# Mutating an antibody Fv against an HxlR-family regulator

The target was an HxlR-family transcriptional regulator from Actinoalloteichus, possibly a single domain of it.

Target sequence: MVLHALRDGPRRPVELRATIGGVSTKVLLETLQRLNRDALLRREAHDRPPGVDYALTELGRSLLPALDALSGWADEHGAEIATAQEAADGRDRRS

Starting Fv: VH: QVQLVQSGAEVKKPGSSVKVSCKASGGIFSNGAISWVRQAPGQGLEWMGGITIINGRTNYAQKFQGRVTITADESTSTAYMELSSLRSEDTAVYYCARNSWFTGALRFWGQGTLVTVSS VL: DIQMTQSPSSLSASVGDRVTITCRASQSIYKNLNWYQQKPGKAPKLLIYAASFLKSGVPSRFSGSGSGTDFTLTISSLQPEDFATYYCQQSGYYTSTFGQGTKVEIK

Backbone model:
Amino acid sequence: MVLHALRDGPRRPVELRATIGGVSTKVLLETLQRLNRDALLRREAHDRPPGVDYALTELGRSLLPALDALSGWADEHGAEIATAQEAADGRDRRS
Amino acid sequence: QVQLVQSGAEVKKPGSSVKVSCKASGGIFSNGAISWVRQAPGQGLEWMGGITIINGRTNYAQKFQGRVTITADESTSTAYMELSSLRSEDTAVYYCARNSWFTGALRFWGQGTLVTVSS
Amino acid sequence: DIQMTQSPSSLSASVGDRVTITCRASQSIYKNLNWYQQKPGKAPKLLIYAASFLKSGVPSRFSGSGSGTDFTLTISSLQPEDFATYYCQQSGYYTSTFGQGTKVEIK
């Protein structure tokens, strides 16, 4: 959920929370920290207005088409892999 | 496999409105987004807008802002597009399509609904 | 809205020819670019997503490249079944835009 919300470029945590919905600020920040630690996101400082954006790294961006391919396969094979798709999509457990 | 089945062809008078339905089956409806794309005779594809199902968020192309309303009903797995104040240049085939979640690619398409606007 | 300019608007080619279609965005769209094939009377079909990834079942003669503003669809050896109109599409998180289309005809 976080990764695909960043495909159009850098976003602030407030913007991400508003875009994604259904997630607490705490859970979102923990997710951003985990993804940054895994090198899927980077922090970008800016000064107009001052603050920090999160952006996809090249590695993070490369994950988007792979996740879509997995989701596409899941759509073809129905509910039997809905649990795997939910895990990969990560709505409840975003990696 | 995800399938999108649209409502049948319609003939409308100028100034009226049309509401086209798009029923999804074979997948998890709430995990996706539905886009509406139209094509006038002999013309190219034109993205009208879309809806993110889980939160009901809509986005519209500027050309259609104010005339188009896109909605969804999770209980019936059906999306709707309503276009108001119809003109003859709105004569087109209207497609619904399901966006891939991570890239936004339109992987699954409905069969299209011909809407003819004539006096 | 982001404008997508596709060229050429039409082309004629022979079976076996290499065909190149380009698409330019009015601002950077990163790799948020997809390619579609449409035959008369049918809904479009996804060929390539995320600029360069082939959808399952698409022949390997199709390839896509580019990032930022300039993108290319290439058919390495045109086949009789490749007569169609091809569209690029930017697929941003909020809105989307199609190019005008490129009609590929046999010479």

The site combined His4 to Gly9, Thr19, and a helical surface running from Arg61 past Leu64, Pro65 and Leu67 to the acidic Asp68, Asp75 and Glu76. Target residues are unprefixed; H: and L: mark the binder's heavy and light chains, each numbered sequentially.

Every structure and binding outcome here came from computation rather than experiment. Each round mutated the best design so far, the baseline, and only improvements were carried forward.

## Round 1: H:F102L/L:Y93L

H:Phe102 in CDR-H3 lay against Leu64, Leu67 and Asp68, while L:Tyr93 in CDR-L3 covered His4, Ala5 and Thr19. The mutations were predicted to destabilize the complex. No reliable pose emerged, but leucine may have filled either site less well than a ring.

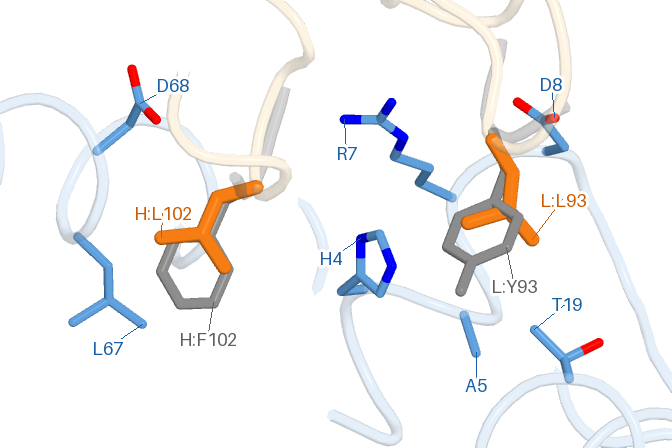
H:F102L/L:Y93L near His4, Thr19 and Asp68, with old side chains gray, new ones orange and target residues blue. Each close-up shows one of several predicted models, with close polar atoms joined by dashes; a bond that most other predictions lack is treated as absent in the text.

## Round 2: L:Y30R/L:Y49I

L:Tyr30 in CDR-L1 touched Asp8, Gly9 and Arg61, and framework L:Tyr49 rested on Pro65. The pair rendered the binder less potent in the prediction. Its placement was uncertain; lost aromatic packing or repulsion from Arg61 could have contributed.

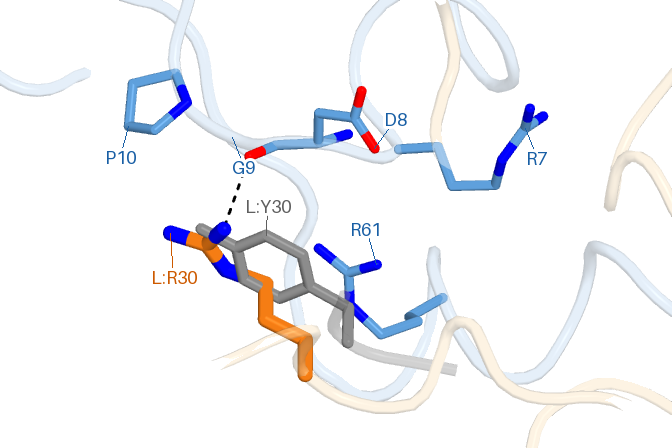
L:Y30R beside Asp8, Gly9 and Arg61.

## Round 3: L:N32Q/L:Y49H

L:Asn32 in CDR-L1 hydrogen-bonded to Asp8 and the Arg7 backbone, while L:Tyr49 met Pro65. This binder was expected to engage less tightly than the baseline. Without a dependable pose, I could only suspect that the longer glutamine disturbed those bonds.

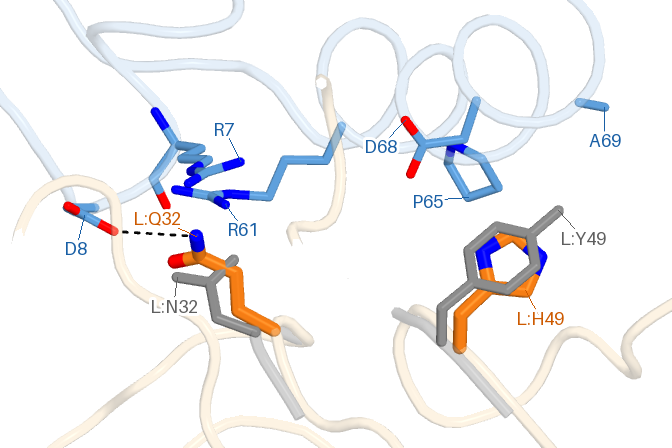
L:N32Q/L:Y49H with Arg7, Asp8 and Pro65.

## Round 4: H:T103S/L:K31D

H:Thr103 in CDR-H3 hydrogen-bonded to Asp68 and nestled against Leu64 and Pro65; L:Lys31 in CDR-L1 grazed Arg61. The variant was predicted to bind less strongly and could not be placed reliably. Serine kept the hydroxyl but lacked a methyl group that may have aided packing.

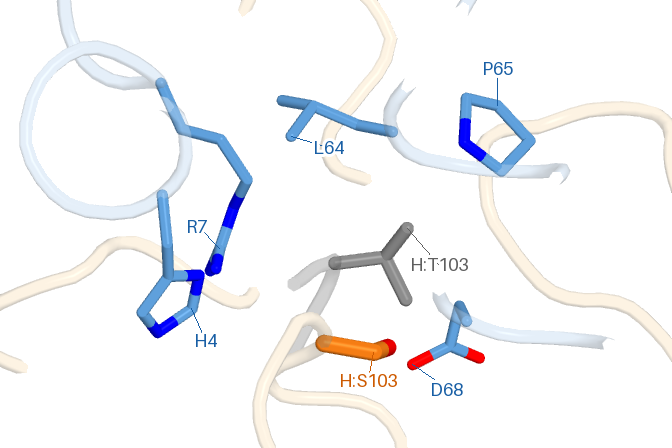
H:T103S among Leu64, Pro65 and Asp68.

## Round 5: H:N55R/H:F108Y

H:Asn55 in CDR-H2 scarcely reached Ile20, and H:Phe108 in CDR-H3 leaned on Asp75. Computed affinity rose, and this became the baseline.

H:Arg55 hydrogen-bonded to the Ile20 backbone and lay against Gly21. H:Tyr108 kept the Asp75 packing and added a hydrogen bond. Arginine's reach and tyrosine's hydroxyl were both plausible contributors, though neither was tested alone.

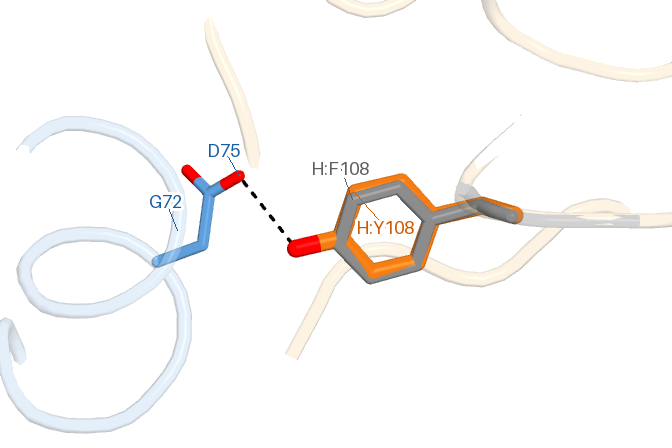
H:F108Y beside Gly72 and Asp75.

## Round 6: H:S100N/L:Y49W

H:Ser100 in CDR-H3 sat against Asp68, and L:Tyr49 against Pro65. The modelled outcome was a greatly destabilized complex, with no trustworthy pose. Tryptophan may have been awkward to accommodate over the proline.

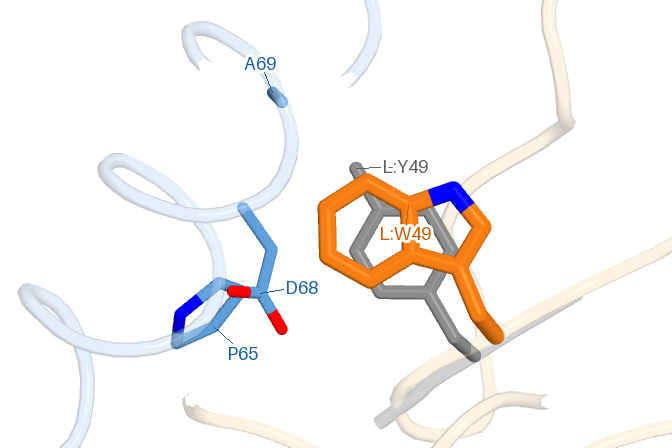
L:Y49W near Pro65, Asp68 and Ala69.

## Round 7: H:S100D/L:Y94S

H:Ser100 contacted Asp68, while L:Tyr94 in CDR-L3 both touched and hydrogen-bonded to Thr19. These mutations left the binder far less potent by prediction. The geometry was unresolved, although a carboxylate beside Asp68 could have been repelled.

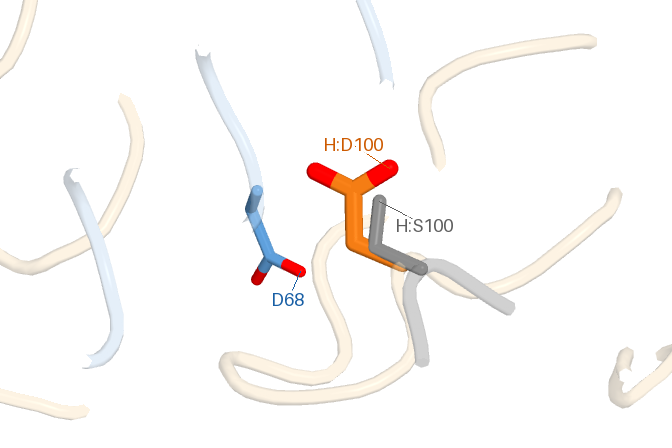
H:S100D next to Asp68.

## Round 8: H:S100L/L:Y94D

The same serine and tyrosine, facing Asp68 and Thr19, became leucine and aspartate. This binder was predicted to engage about as tightly as the baseline, which was retained.

H:Leu100 still met Asp68, but L:Asp94 lost Thr19 and only brushed Asp8 and Arg11. Elsewhere, the H:Trp101 backbone bonded to Asp68 and H:Arg107 formed a salt bridge with Glu76. Gains and losses may have cancelled.

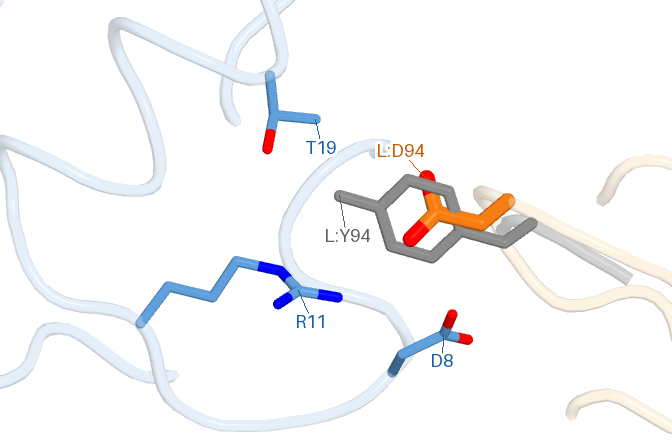
L:Y94D with Asp8, Arg11 and Thr19.

## Round 9: H:S100Y/H:W101T

H:Ser100 adjoined Asp68, and its CDR-H3 neighbour H:Trp101 rested on His4. The variant was expected to bind more strongly and became the baseline.

H:Tyr100 kept the Asp68 contact. H:Thr101 gave up the His4 packing but bonded to Asp68 through its backbone, and H:Arg107 bridged to Glu76. The loop may have settled better against the helix, although similar bonds had appeared in round 8 without a net gain.

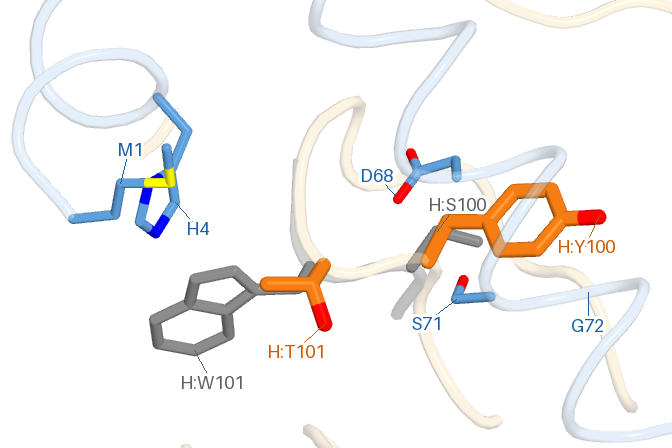
H:S100Y/H:W101T near His4, Asp68 and Ser71.

## Round 10: H:Y100L/H:G104P

H:Tyr100 lay on Asp68, while H:Gly104 in CDR-H3 skimmed Arg7 and Asp68. Predicted affinity fell sharply, and no convincing pose remained. Leucine had been tolerated in round 8, albeit with different neighbours, so I suspected that proline distorted the backbone.

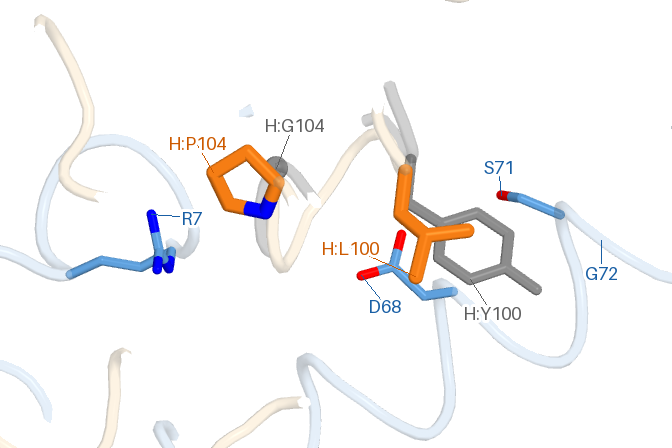
H:Y100L/H:G104P with Arg7, Asp68 and Ser71.

## Round 11: H:T101D/H:F102D

Both H:Thr101 and H:Phe102 made backbone hydrogen bonds to Asp68, and the latter also touched His4, Leu64 and Leu67. The pair severely destabilized the modelled complex. The pose was doubtful, but two carboxylates probably suited neither Asp68 nor the leucines.

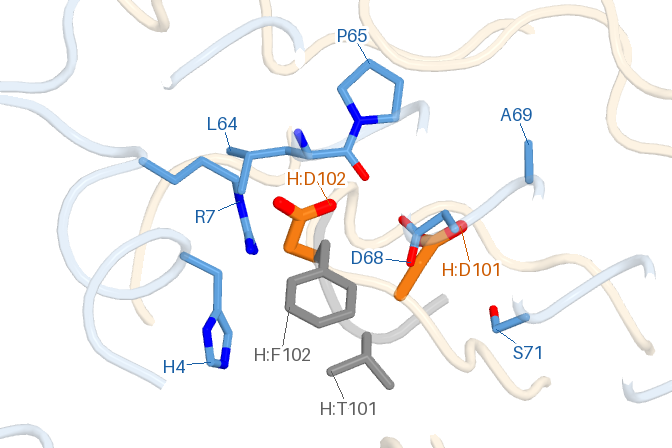
H:T101D/H:F102D laid onto the earlier design's pose, near His4, Leu64 and Asp68.

## Round 12: L:K31H/L:Y93R

L:Lys31 hardly met Arg61; L:Tyr93 covered His4, Ala5 and Thr19 and bonded to Asp8 through its backbone. The mutations reduced the binder's computed potency.

L:His31 now rested against Arg61, but L:Arg93 kept only the backbone bond. H:Arg57 lost its bond to the Thr19 backbone, H:Phe102 its His4 contact, and H:Tyr108 its Asp75 packing. Removing the tyrosine ring may have loosened the wider interface, consistent with round 1.

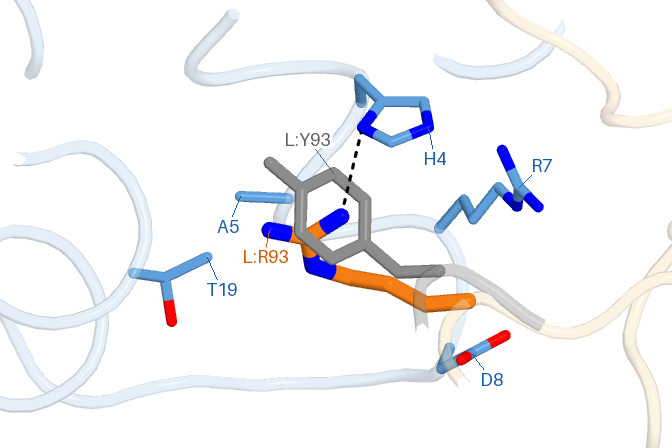
L:Y93R among His4, Ala5, Asp8 and Thr19.

## Round 13: H:G27V/H:F102H

H:Gly27 in CDR-H1 grazed Asp75. H:Phe102 sat among His4, Leu64, Leu67 and Asp68, with backbone bonds to Arg7 and Asp68. The variant was predicted to bind more strongly and became the baseline.

H:His102 preserved those contacts and added a hydrogen bond to Asp68, while H:Arg55 gained one to the Gly21 backbone. A polar ring probably suited this boundary between leucines and an acid. H:Val27 made no persistent contact, though an indirect contribution remained possible.

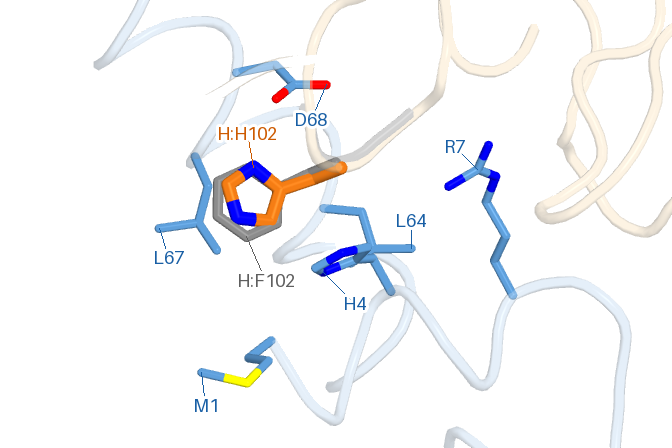
H:F102H among His4, Leu64, Leu67 and Asp68.

## Round 14: L:N32K/L:Y49R

L:Asn32 held Arg7 and Asp8, and L:Tyr49 covered Pro65. This binder was modelled as engaging far less tightly than the baseline, with no secure placement. Long cations near Arg7 and Arg61 may have brought repulsion while sacrificing the original fit.

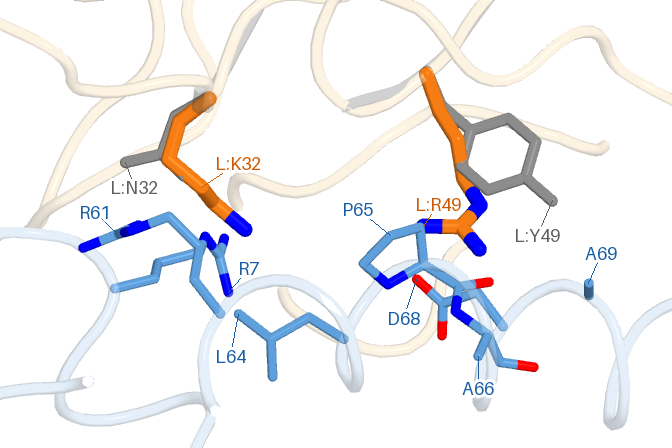
L:N32K/L:Y49R superposed on the earlier design's pose, with Arg7, Arg61 and Pro65.

## Round 15: H:T103W/L:F53Y

H:Thr103 bonded to Asp68 beside Leu64 and Pro65; L:Phe53 in CDR-L2 also touched Pro65. Expected affinity dropped steeply. No clear pose emerged, but tryptophan removed the hydroxyl and probably crowded the helix.

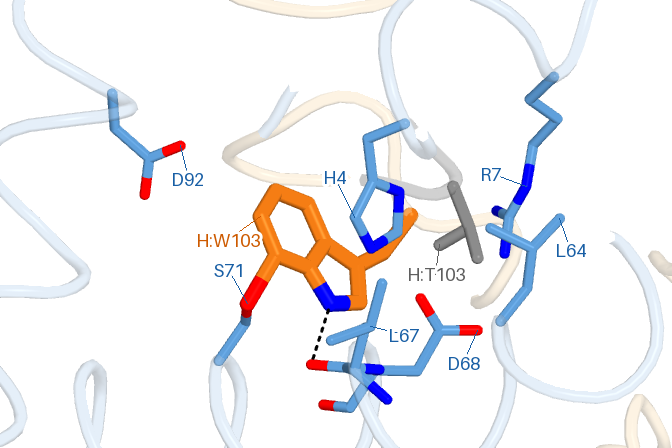
H:T103W near Leu64, Leu67 and Asp68.

## Round 16: H:T101N/L:F53I

H:Thr101 offered its backbone to Asp68, and L:Phe53 leaned on Pro65. The prediction was a much less stable complex of uncertain geometry. Either an altered loop conformation or the loss of a ring against proline could have been responsible.

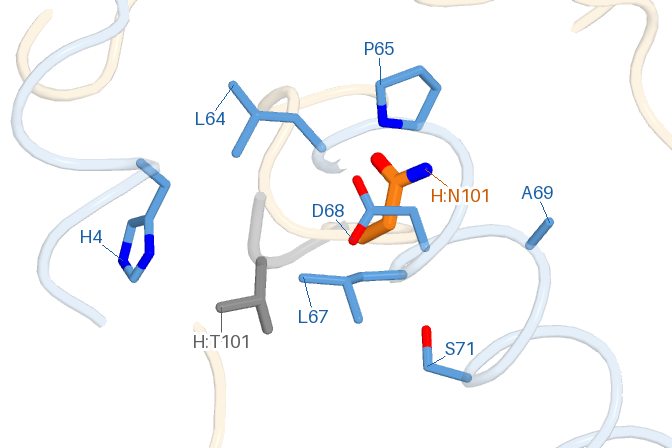
H:T101N overlaid on the earlier design's pose, near His4, Asp68 and Ser71.

## Round 17: H:Y100H/L:G92K

H:Tyr100 contacted Asp68, and the backbone of L:Gly92 in CDR-L3 bonded to Arg7. The pair rendered the binder far less potent in the calculation, leaving no reliable contacts to inspect. Lysine may have crowded or repelled Arg7.

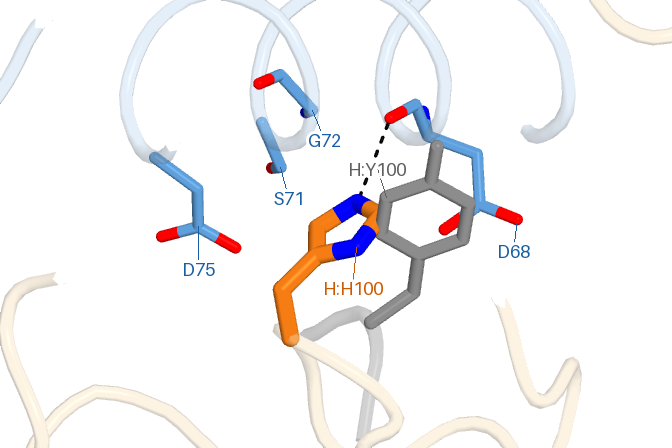
H:Y100H beside Asp68, Ser71 and Gly72.

## H:G27V/H:N55R/H:S100Y/H:W101T/H:F102H/H:F108Y

The best design came from round 13 and included the mutations of rounds 5 and 9. It was predicted to bind far better than the start, with moderate confidence in its interface.

Final Fv: VH: QVQLVQSGAEVKKPGSSVKVSCKASGVIFSNGAISWVRQAPGQGLEWMGGITIIRGRTNYAQKFQGRVTITADESTSTAYMELSSLRSEDTAVYYCARNYTHTGALRYWGQGTLVTVSS VL: DIQMTQSPSSLSASVGDRVTITCRASQSIYKNLNWYQQKPGKAPKLLIYAASFLKSGVPSRFSGSGSGTDFTLTISSLQPEDFATYYCQQSGYYTSTFGQGTKVEIK

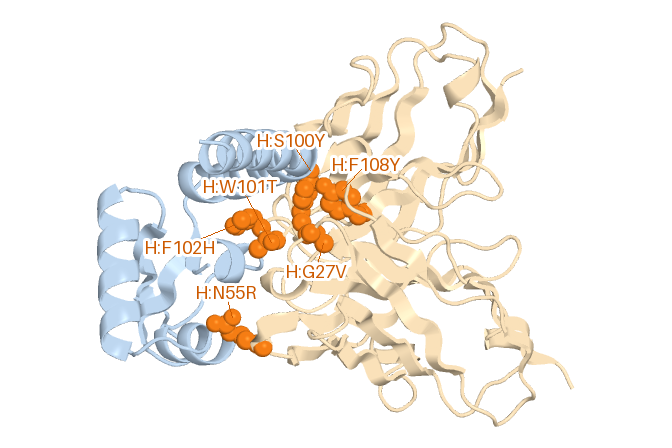
The final complex, with the target pale blue, the binder pale orange and mutated side chains as orange spheres.

The predictions favored a CDR-H3 gathered around Asp68: H:Tyr100 for packing, H:Thr101 for a backbone bond, a hydrogen-bonding ring at H:His102, and a compact hydroxyl-bearing H:Thr103. Around it they favored donors, with H:Tyr108 at Asp75, H:Arg107 at Glu76, and H:Arg55 and H:Arg57 along the Thr19 to Gly21 backbone.

In the light chain, they favored keeping aromatics at L:Tyr30, L:Tyr49, L:Phe53 and L:Tyr93, and the small, neutral L:Asn32 and L:Gly92 beside Arg7. Because mutations always came in pairs, these individual preferences remained inferences. The disfavored designs put acids beside Asp68, cations beside Arg7, bulk at H:Thr103 or proline at H:Gly104, or replaced the rings over Pro65.